The target is the CSON014539 protein from Culicoides.

Target sequence: MKSFIVALTLVLAVTASPSSPPKVEFAQVIGNCAETTGVSPEIIAKVKGHDLSFDDPKGKCFEKCMCSNLGLCDSEFKLNREKFSRHPDLAEKVAEFLPQCNELKSENDCETVHMRFKCIFEKVPEIVELKALGPPQTAD

Starting binder: NSPEEEKLIEAFVEAVRLMVGDDVDEELFRELKRLLEAIFDGKASISDLKSFLSRKLGLPPSFIRYMARQFRKILASQ

Predicted starting complex, target first:
């Protein structure tokens, strides 16, 4: 069990301020993104559960806000390959499909992020099934 | 409370559960649910909600402001 702590600290050092515990930092990002976008609680629950079947524009902008602040995407909103392939069983599929998902683009950044997330979850459903966007279990 | 209010209450409780995770005492989530019900019934205030989220659950100010804003919108539409 102590090995998980080491892996968690490595992930959070990339995405969080040095002074915040992991849960507090994640909660702050959710709170900030929810406040700025005005997204409904129902949509927050769907995004957390990786259920992206909604069309609500506030939900899409909530995804964009989360993506940027958690380091899941870059300044052009391309999804981060390392974040999506941390589970060893996913690296090959993510390498195969993520580039084509990152080519998707729409008229605004919120929609672009939403389309890219939907694309990679469809192409690599194991990301959702394995909860691969969560903390690593034992190793870098 | 109406079925619509219950659905909104459950969504808010789930949003809080996502923030604090599963290691929080389930009694606190039941207290939160009862407080939200009381607010819809006019027996408690949004100030009571803010105090509960801050003092009992330690949630960040931005999320507390979000919750308060969402409840004000819902109460105004009732």
């Amino acid at each position: 069990m102590k090995s998980f702590i080491v892996a968690l600290t490595l992930v959070l050092a990339v995405t969080a301020s040095p002074s915040s515990p992991p849960k507090v930092e994640f909660a702050q990002v959710i709170g900030n993104c929810a406040e700025t976008t005005g997204v409904s609680p129902e949509i927050i629950a769907k995004v957390k559960g990786h259920d992206l079947s909604f069309d609500d524009p506030k939900g899409k902008c909530f995804e964009k806000c989360m993506c940027s602040n958690l380091g899941l995407c870059d300044s052009e909103f391309k999804l981060n390959r390392e974040k999506f392939s941390r589970h060893p069983d996913l690296a090959e599929k993510v390498a195969e499909f993520l580039p084509q998902c990152n080519e998707l683009k729409s008229e605004n950044d919120c929609e672009t992020v939403h389309m890219r997330f939907k694309c990679i979850f469809e192409k690599v459903p194991e990301i959702v099934e394995l909860k691969a966007l969560g903390p690593p279990q034992t190793a870098d | 409370n109406s079925p619509e209010e219950e659905k909104l209450i459950e969504a808010f409780v789930e949003a809080v559960r996502l923030m604090v995770g599963d290691d929080v005492d389930e009694e606190l989530f039941r207290e939160l649910k009862r407080l939200l019900e009381a607010i819809f019934d006019g027996k408690a205030s949004i100030s009571d909600l803010k105090s509960f989220l801050s003092r009992k659950l330690g949630l960040p100010p931005s999320f507390i402001r979000y919750m308060a804003r969402q409840f004000r919108k819902i109460l105004a539409s009732q």

The structures and binding outcomes described here are all computed predictions, with no measured affinities behind them.

Q: With the starting binder as the reference, what comes of changing its alanine 15 to glycine and phenylalanine 63 to leucine?

A: This variant is predicted to bind worse. In the reference, Ala15 in helix 1 grazes target Pro41, and Phe63 in helix 4 lies against target Gly31. The variant cannot be placed reliably, so its contacts are unknown. Glycine may loosen the helix, or leucine may cover the surface at Gly31 less well than a flat ring.

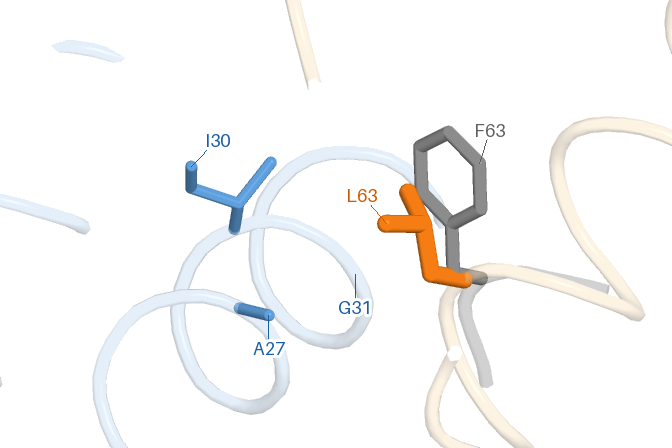
Phenylalanine 63 to leucine near target Ala27, Ile30 and Gly31, with the old side chain gray, the new one orange and target residues blue. Each close-up shows one of several predicted models, with close polar atoms joined by dashes; the text goes by what most predictions agree on, which may be fewer bonds.

Q: What about glycine 21 to lysine with phenylalanine 63 to tryptophan?

A: The pair is predicted to be very damaging. The binder's Gly21 sits in a loop with no lasting target contact, while its Phe63 covers target Gly31. Again, no dependable binding position emerges. Tryptophan could be too bulky, or the loop could need glycine's flexibility.

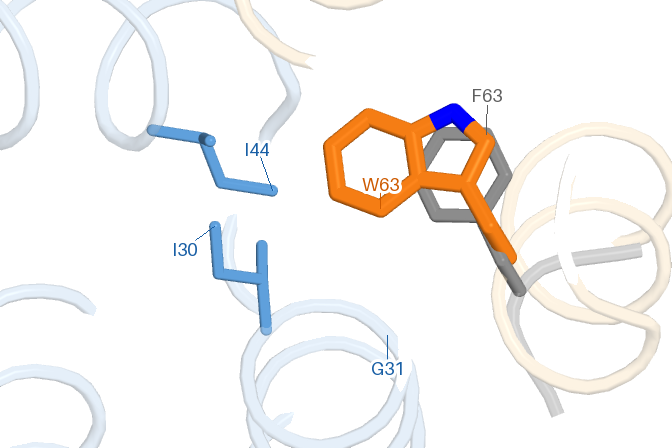
Phenylalanine 63 to tryptophan, with target Ile30, Gly31 and Ile44.

Q: How does glutamine 70 to glutamate fare?

A: It is predicted to be tolerated, with little change, so the reference stays. The binder's Gln70, in helix 4, only skims the target from Gly38 to Pro41. Glu70 rests against Pro41, and binder Lys73 is no longer close to the like-charged target Lys58. These apparent gains bring no clear benefit.

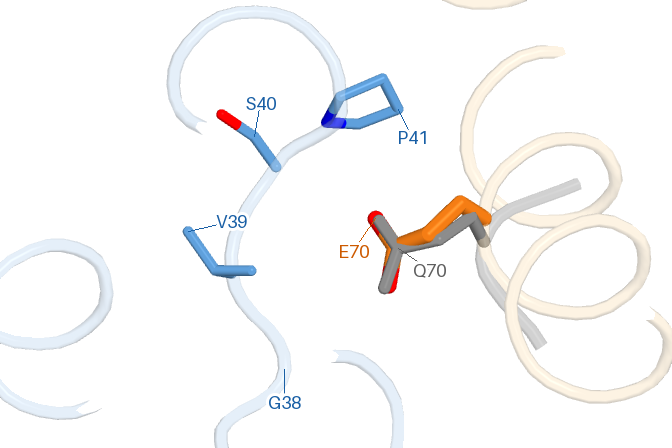
Glutamine 70 to glutamate, with target Gly38, Val39, Ser40 and Pro41.

Q: What is the effect of proline 60 to isoleucine?

A: The prediction is for worse binding. Pro60, in the binder's loop before helix 4, nestles against target Ala27 and Gln28, whereas the isoleucine variant has no trustworthy placement. Proline restricts the backbone, so it may hold this loop in a shape that fits the target helix.

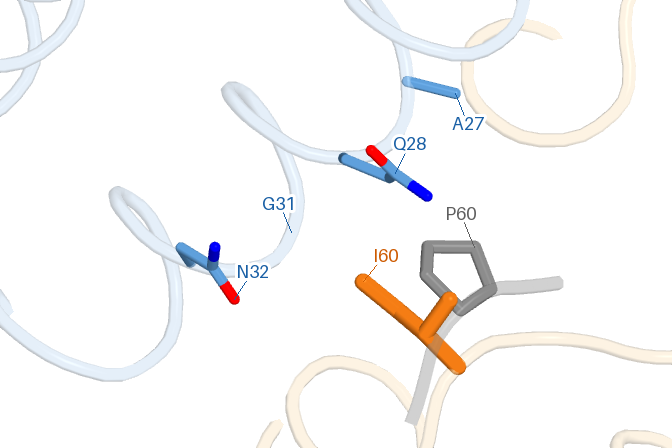
Proline 60 to isoleucine, with target Ala27, Gln28, Gly31 and Asn32.

Q: What happens on changing leucine 18 to alanine?

A: The mutation is predicted to be advantageous, and this variant becomes the reference. In binder helix 1, Leu18 touches target Ala45 and Lys48, while Ala18 keeps just the Lys48 contact. Lost contact does not itself explain a gain, but a small side chain that favors helices may let the binder settle more comfortably.

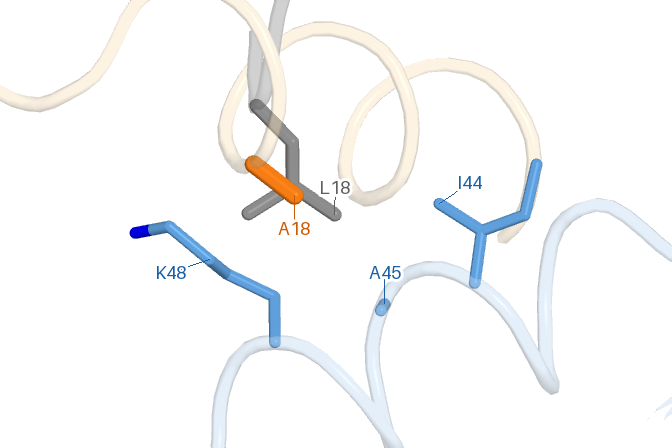
Leucine 18 to alanine, with target Ile44, Ala45 and Lys48.

Q: How does the binder respond to tyrosine 66 to tryptophan plus glutamine 70 to tyrosine?

A: It is predicted to bind far worse. The binder's Tyr66, in helix 4, sits among target Ala34, Glu35, Val39, Pro41 and Ile44 and hydrogen-bonds to the Val39 backbone, while its Gln70 makes only glancing contact nearby. The variant's position on the target is uncertain. Tryptophan is larger and lacks tyrosine's hydroxyl, making it a plausible cause, though this pair cannot establish that.

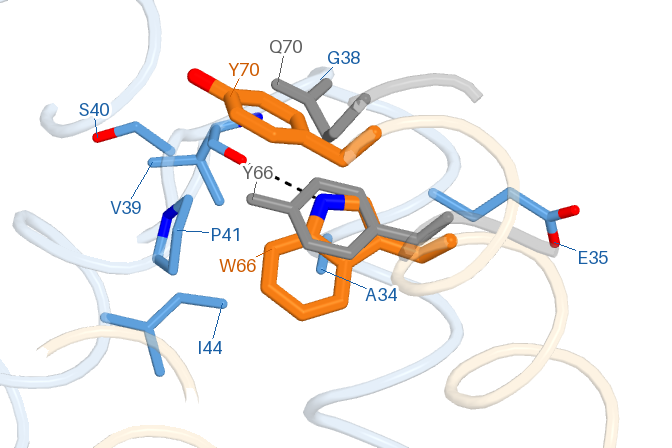
Tyrosine 66 to tryptophan and glutamine 70 to tyrosine, with target Ala34, Glu35, Val39, Pro41 and Ile44.

Q: What follows from phenylalanine 12 to methionine and methionine 19 to valine?

A: Together they are predicted to be helpful, and both are carried forward. These helix 1 positions keep their target partners: Pro41 for residue 12, and Ala27 and Ile30 for residue 19. Binder Phe63 now reaches target Ile30 as well. The shorter valine may make room for that ring, but neither mutation can be credited separately.

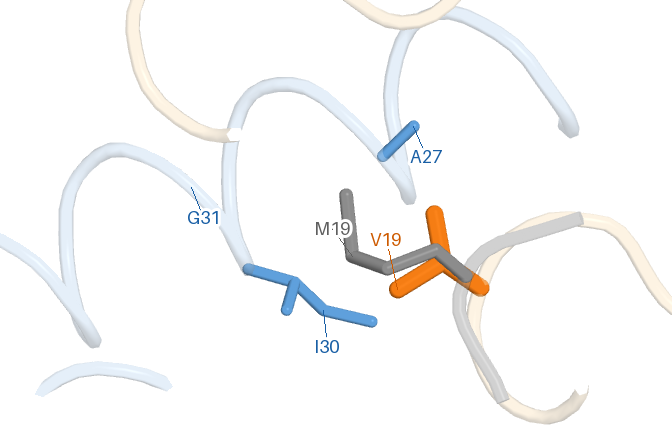
Methionine 19 to valine, with target Ala27, Ile30 and Gly31.

Q: What does glutamine 70 to tyrosine do alone?

A: Binding is predicted to be better, so Tyr70 joins the reference. Gln70 touches target Pro41, and the tyrosine extends over Ser40 too. Aromatic rings stack well on proline, which may outweigh the losses: binder Ser62 gives up its hydrogen bonds to target Asn32, and binder Tyr66 no longer presses on target Val39. The result also points toward Trp66 as the trouble in the earlier pair.

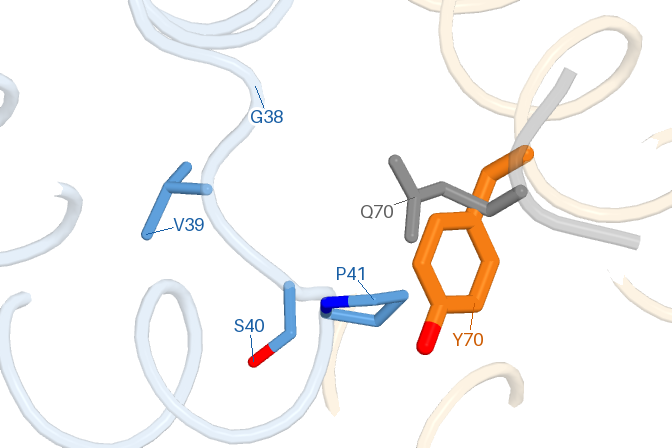
Glutamine 70 to tyrosine, with target Gly38, Val39, Ser40 and Pro41.

Q: What about alanine 18 to arginine with valine 20 to phenylalanine?

A: This combination is predicted to be very harmful. Like Ala18 in the current reference, binder Arg18 touches target Ala45 and Lys48 and hydrogen-bonds to Lys48 through its backbone, but it brings positive charge beside that lysine. Binder Val20, also in helix 1, has a backbone hydrogen bond to target Lys23, which Phe20 merely brushes. Charge repulsion, the missing bond or both could be responsible.

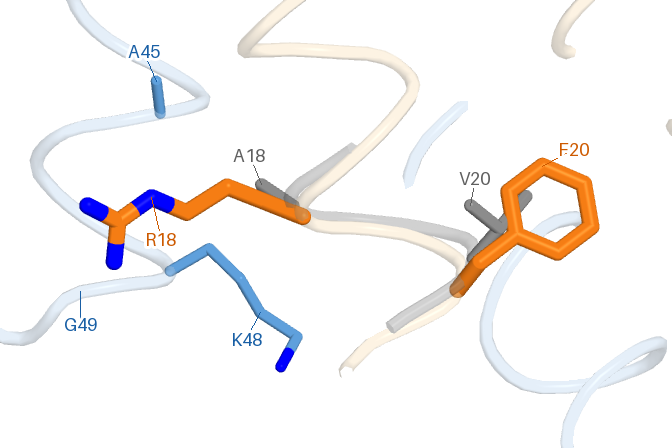
Alanine 18 to arginine and valine 20 to phenylalanine, with target Ala45, Lys48 and Gly49.

Q: How do leucine 8 to glutamate and glutamate 14 to alanine turn out?

A: They are predicted to be advantageous, and the reference takes on both. The contacts do not explain why. In binder helix 1, position 8 has no persistent target contact with either side chain, and position 14 only grazes target Ala45 before and after. An effect on the binder's own helix is possible.

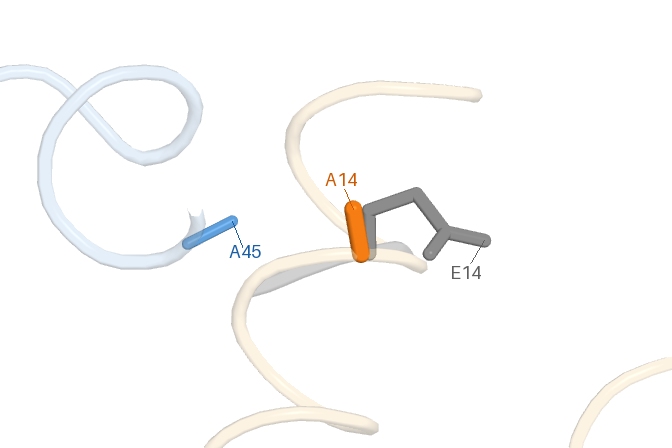
Glutamate 14 to alanine, with target Ala45.

Q: What is the result of tyrosine 70 to leucine?

A: Much worse binding is predicted. Binder Tyr70 covers target Ser40 and Pro41, but Leu70 reaches only Pro41. Binder Met12 and Tyr66 also lose touch with that proline, while binder Ala11 moves against it. The flat ring seems to organize the cluster around Pro41 in a way that a branched hydrophobic side chain cannot.

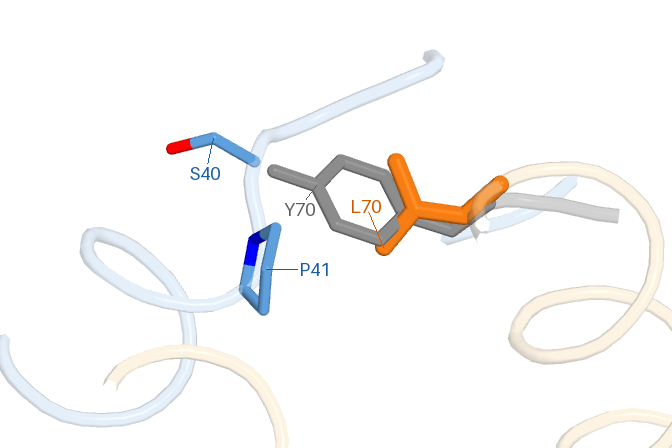
Tyrosine 70 to leucine, with target Ser40 and Pro41.

Q: What comes of tyrosine 66 to glutamate and arginine 69 to lysine?

A: The pair is predicted to be highly damaging. In the reference, binder Tyr66 lies among target Ala34, Glu35, Pro41 and Ile44 and bonds to the Val39 backbone, and binder Arg69, a helical turn away, forms a salt bridge with Glu35. No reliable complex is obtained for the variant. Lysine keeps the positive charge, so the likelier cause is glutamate, which would put negative charge into a largely nonpolar site beside Glu35.

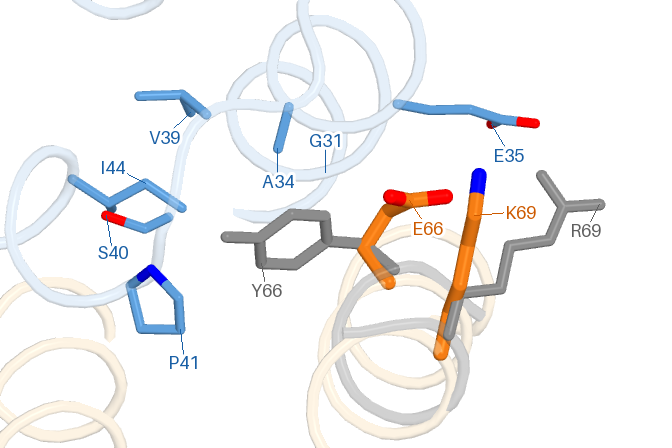
Tyrosine 66 to glutamate and arginine 69 to lysine, with target Ala34, Glu35, Val39, Pro41 and Ile44.

Q: How does proline 60 to leucine fare alongside arginine 65 to glutamate?

A: The variant is predicted to bind far worse. Binder Leu60 keeps proline's contacts with target Ala27 and Gln28, although binder Ser62 loses the hydrogen bond it now makes to the Gln28 backbone. In helix 4, Arg65 lies along target Glu35 and forms a salt bridge with it, whereas Glu65 holds no stable contact. Charge reversal probably costs binding, and losing proline's rigidity may add to it.

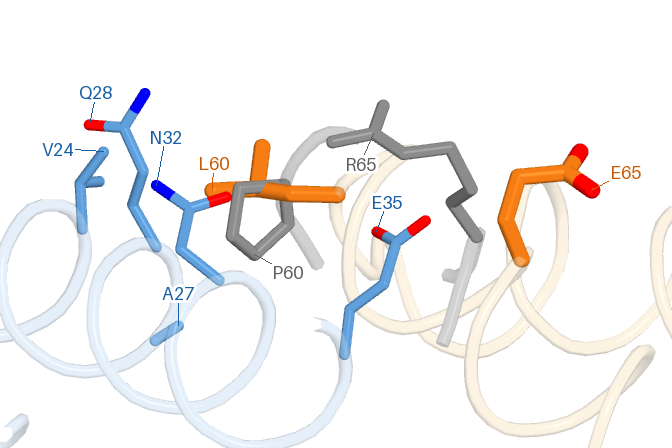
Proline 60 to leucine and arginine 65 to glutamate, with target Ala27, Gln28, Asn32 and Glu35.

Q: What happens with alanine 18 to phenylalanine and arginine 65 to aspartate?

A: These mutations are predicted to be harmful. Binder Phe18 reaches beyond target Lys48 to Phe26, Ile30 and Ile44, but lacks the backbone hydrogen bond that Ala18 makes to Lys48. Binder Asp65 loses arginine's salt bridge to target Glu35. The wider hydrophobic contact may fail to offset these losses, and the effect of Phe18 alone is unknown.

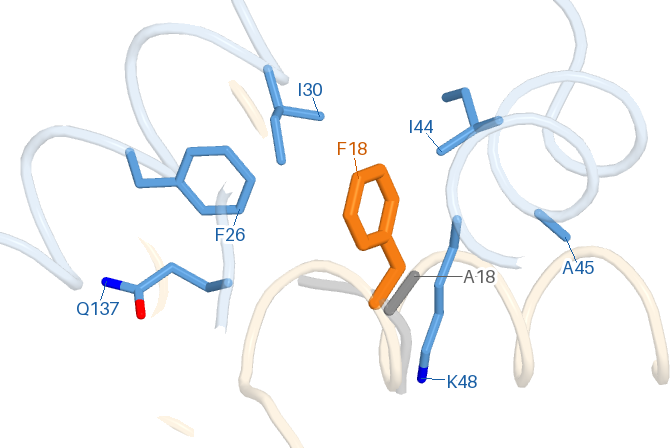
Alanine 18 to phenylalanine, with target Phe26, Ile30, Ile44, Ala45 and Lys48.

Q: What is the effect of lysine 7 to glutamate with alanine 11 to glycine?

A: The pair is predicted to be harmless but no real improvement, so it is not kept. Position 7 in binder helix 1 stays clear of the target with either charge. Binder Ala11 rests on target Glu42, while Gly11 only skims Pro41 and Glu42. That contact appears to matter little, unless the two mutations offset each other.

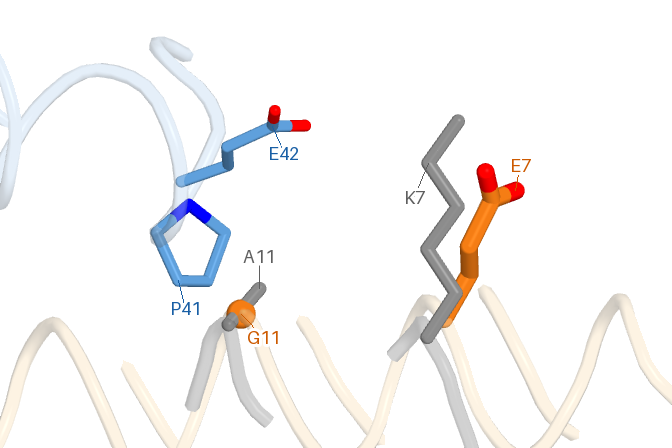
Alanine 11 to glycine and lysine 7 to glutamate, with target Pro41 and Glu42.

Q: What about aspartate 23 to phenylalanine and serine 62 to phenylalanine?

A: Worse binding is predicted. The binder's loop residue Asp23 forms a salt bridge with target Lys23, which Phe23 hardly reaches. In helix 4, Ser62 touches target Gly31 and hydrogen-bonds to the Gln28 backbone. Phe62 spreads over Gln28, Gly31 and Asn32 and bonds to Gln28 through its own backbone instead. The added surface may not repay the lost salt bridge, though either mutation could contribute.

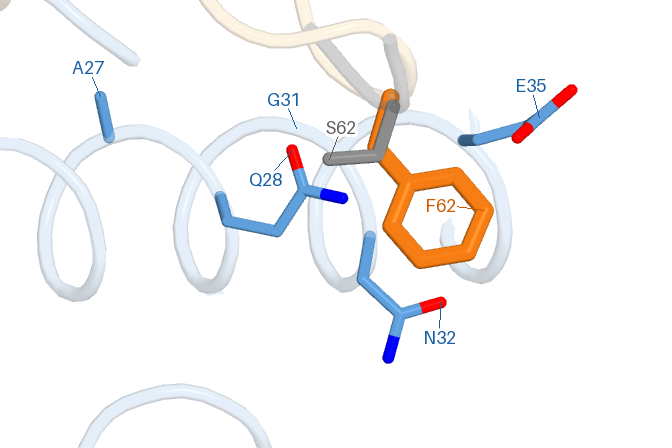
Serine 62 to phenylalanine, with target Gln28, Gly31 and Asn32.

The best design overall is predicted to bind far better than the start, with a confidently modelled interface. It carries leucine 8 to glutamate, phenylalanine 12 to methionine, glutamate 14 to alanine, leucine 18 to alanine, methionine 19 to valine and glutamine 70 to tyrosine.

Final binder: NSPEEEKEIEAMVAAVRAVVGDDVDEELFRELKRLLEAIFDGKASISDLKSFLSRKLGLPPSFIRYMARYFRKILASQ

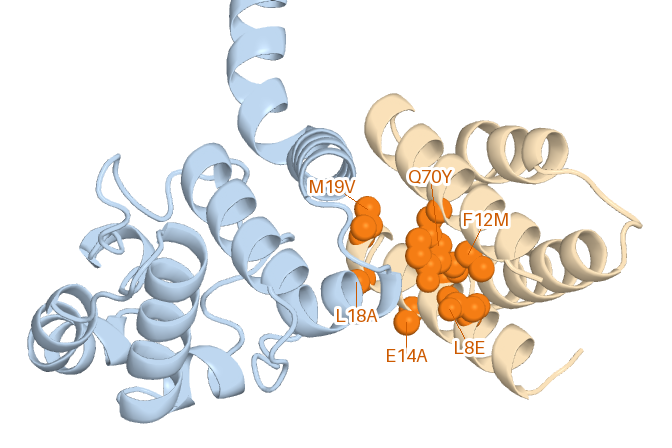
The whole final complex, with the target pale blue, the binder pale orange and side chains that differ from the start as orange spheres.

For this target, the predictions favor a binder whose helix 4 presents aromatic rings: Phe63 against target Ile30 and Gly31, Tyr66 between target Ala34, Pro41 and Ile44 with a hydrogen bond to the Val39 backbone, and Tyr70 over target Ser40 and Pro41. They favor complementary charges, with binder Arg65 and Arg69 at target Glu35 and binder Asp23 at target Lys23, and they favor keeping binder Pro60 against target Ala27 and Gln28, with the small, polar Ser62 nearby. Helix 1 does well with modest nonpolar side chains: Met12 and Ala15 at target Pro41, Val19 at target Ala27 and Ile30, and Ala18 at target Lys48, with backbone hydrogen bonds from binder Ala18 and Val20 to the target's lysines.

The clearest things to avoid, each tested alone, are leucine at binder positions 18 and 70 and isoleucine at 60. Paired mutations also argue, less firmly, against replacing Phe63 or Tyr66, placing acids near target Glu35, and trading polar bonds for hydrophobic bulk.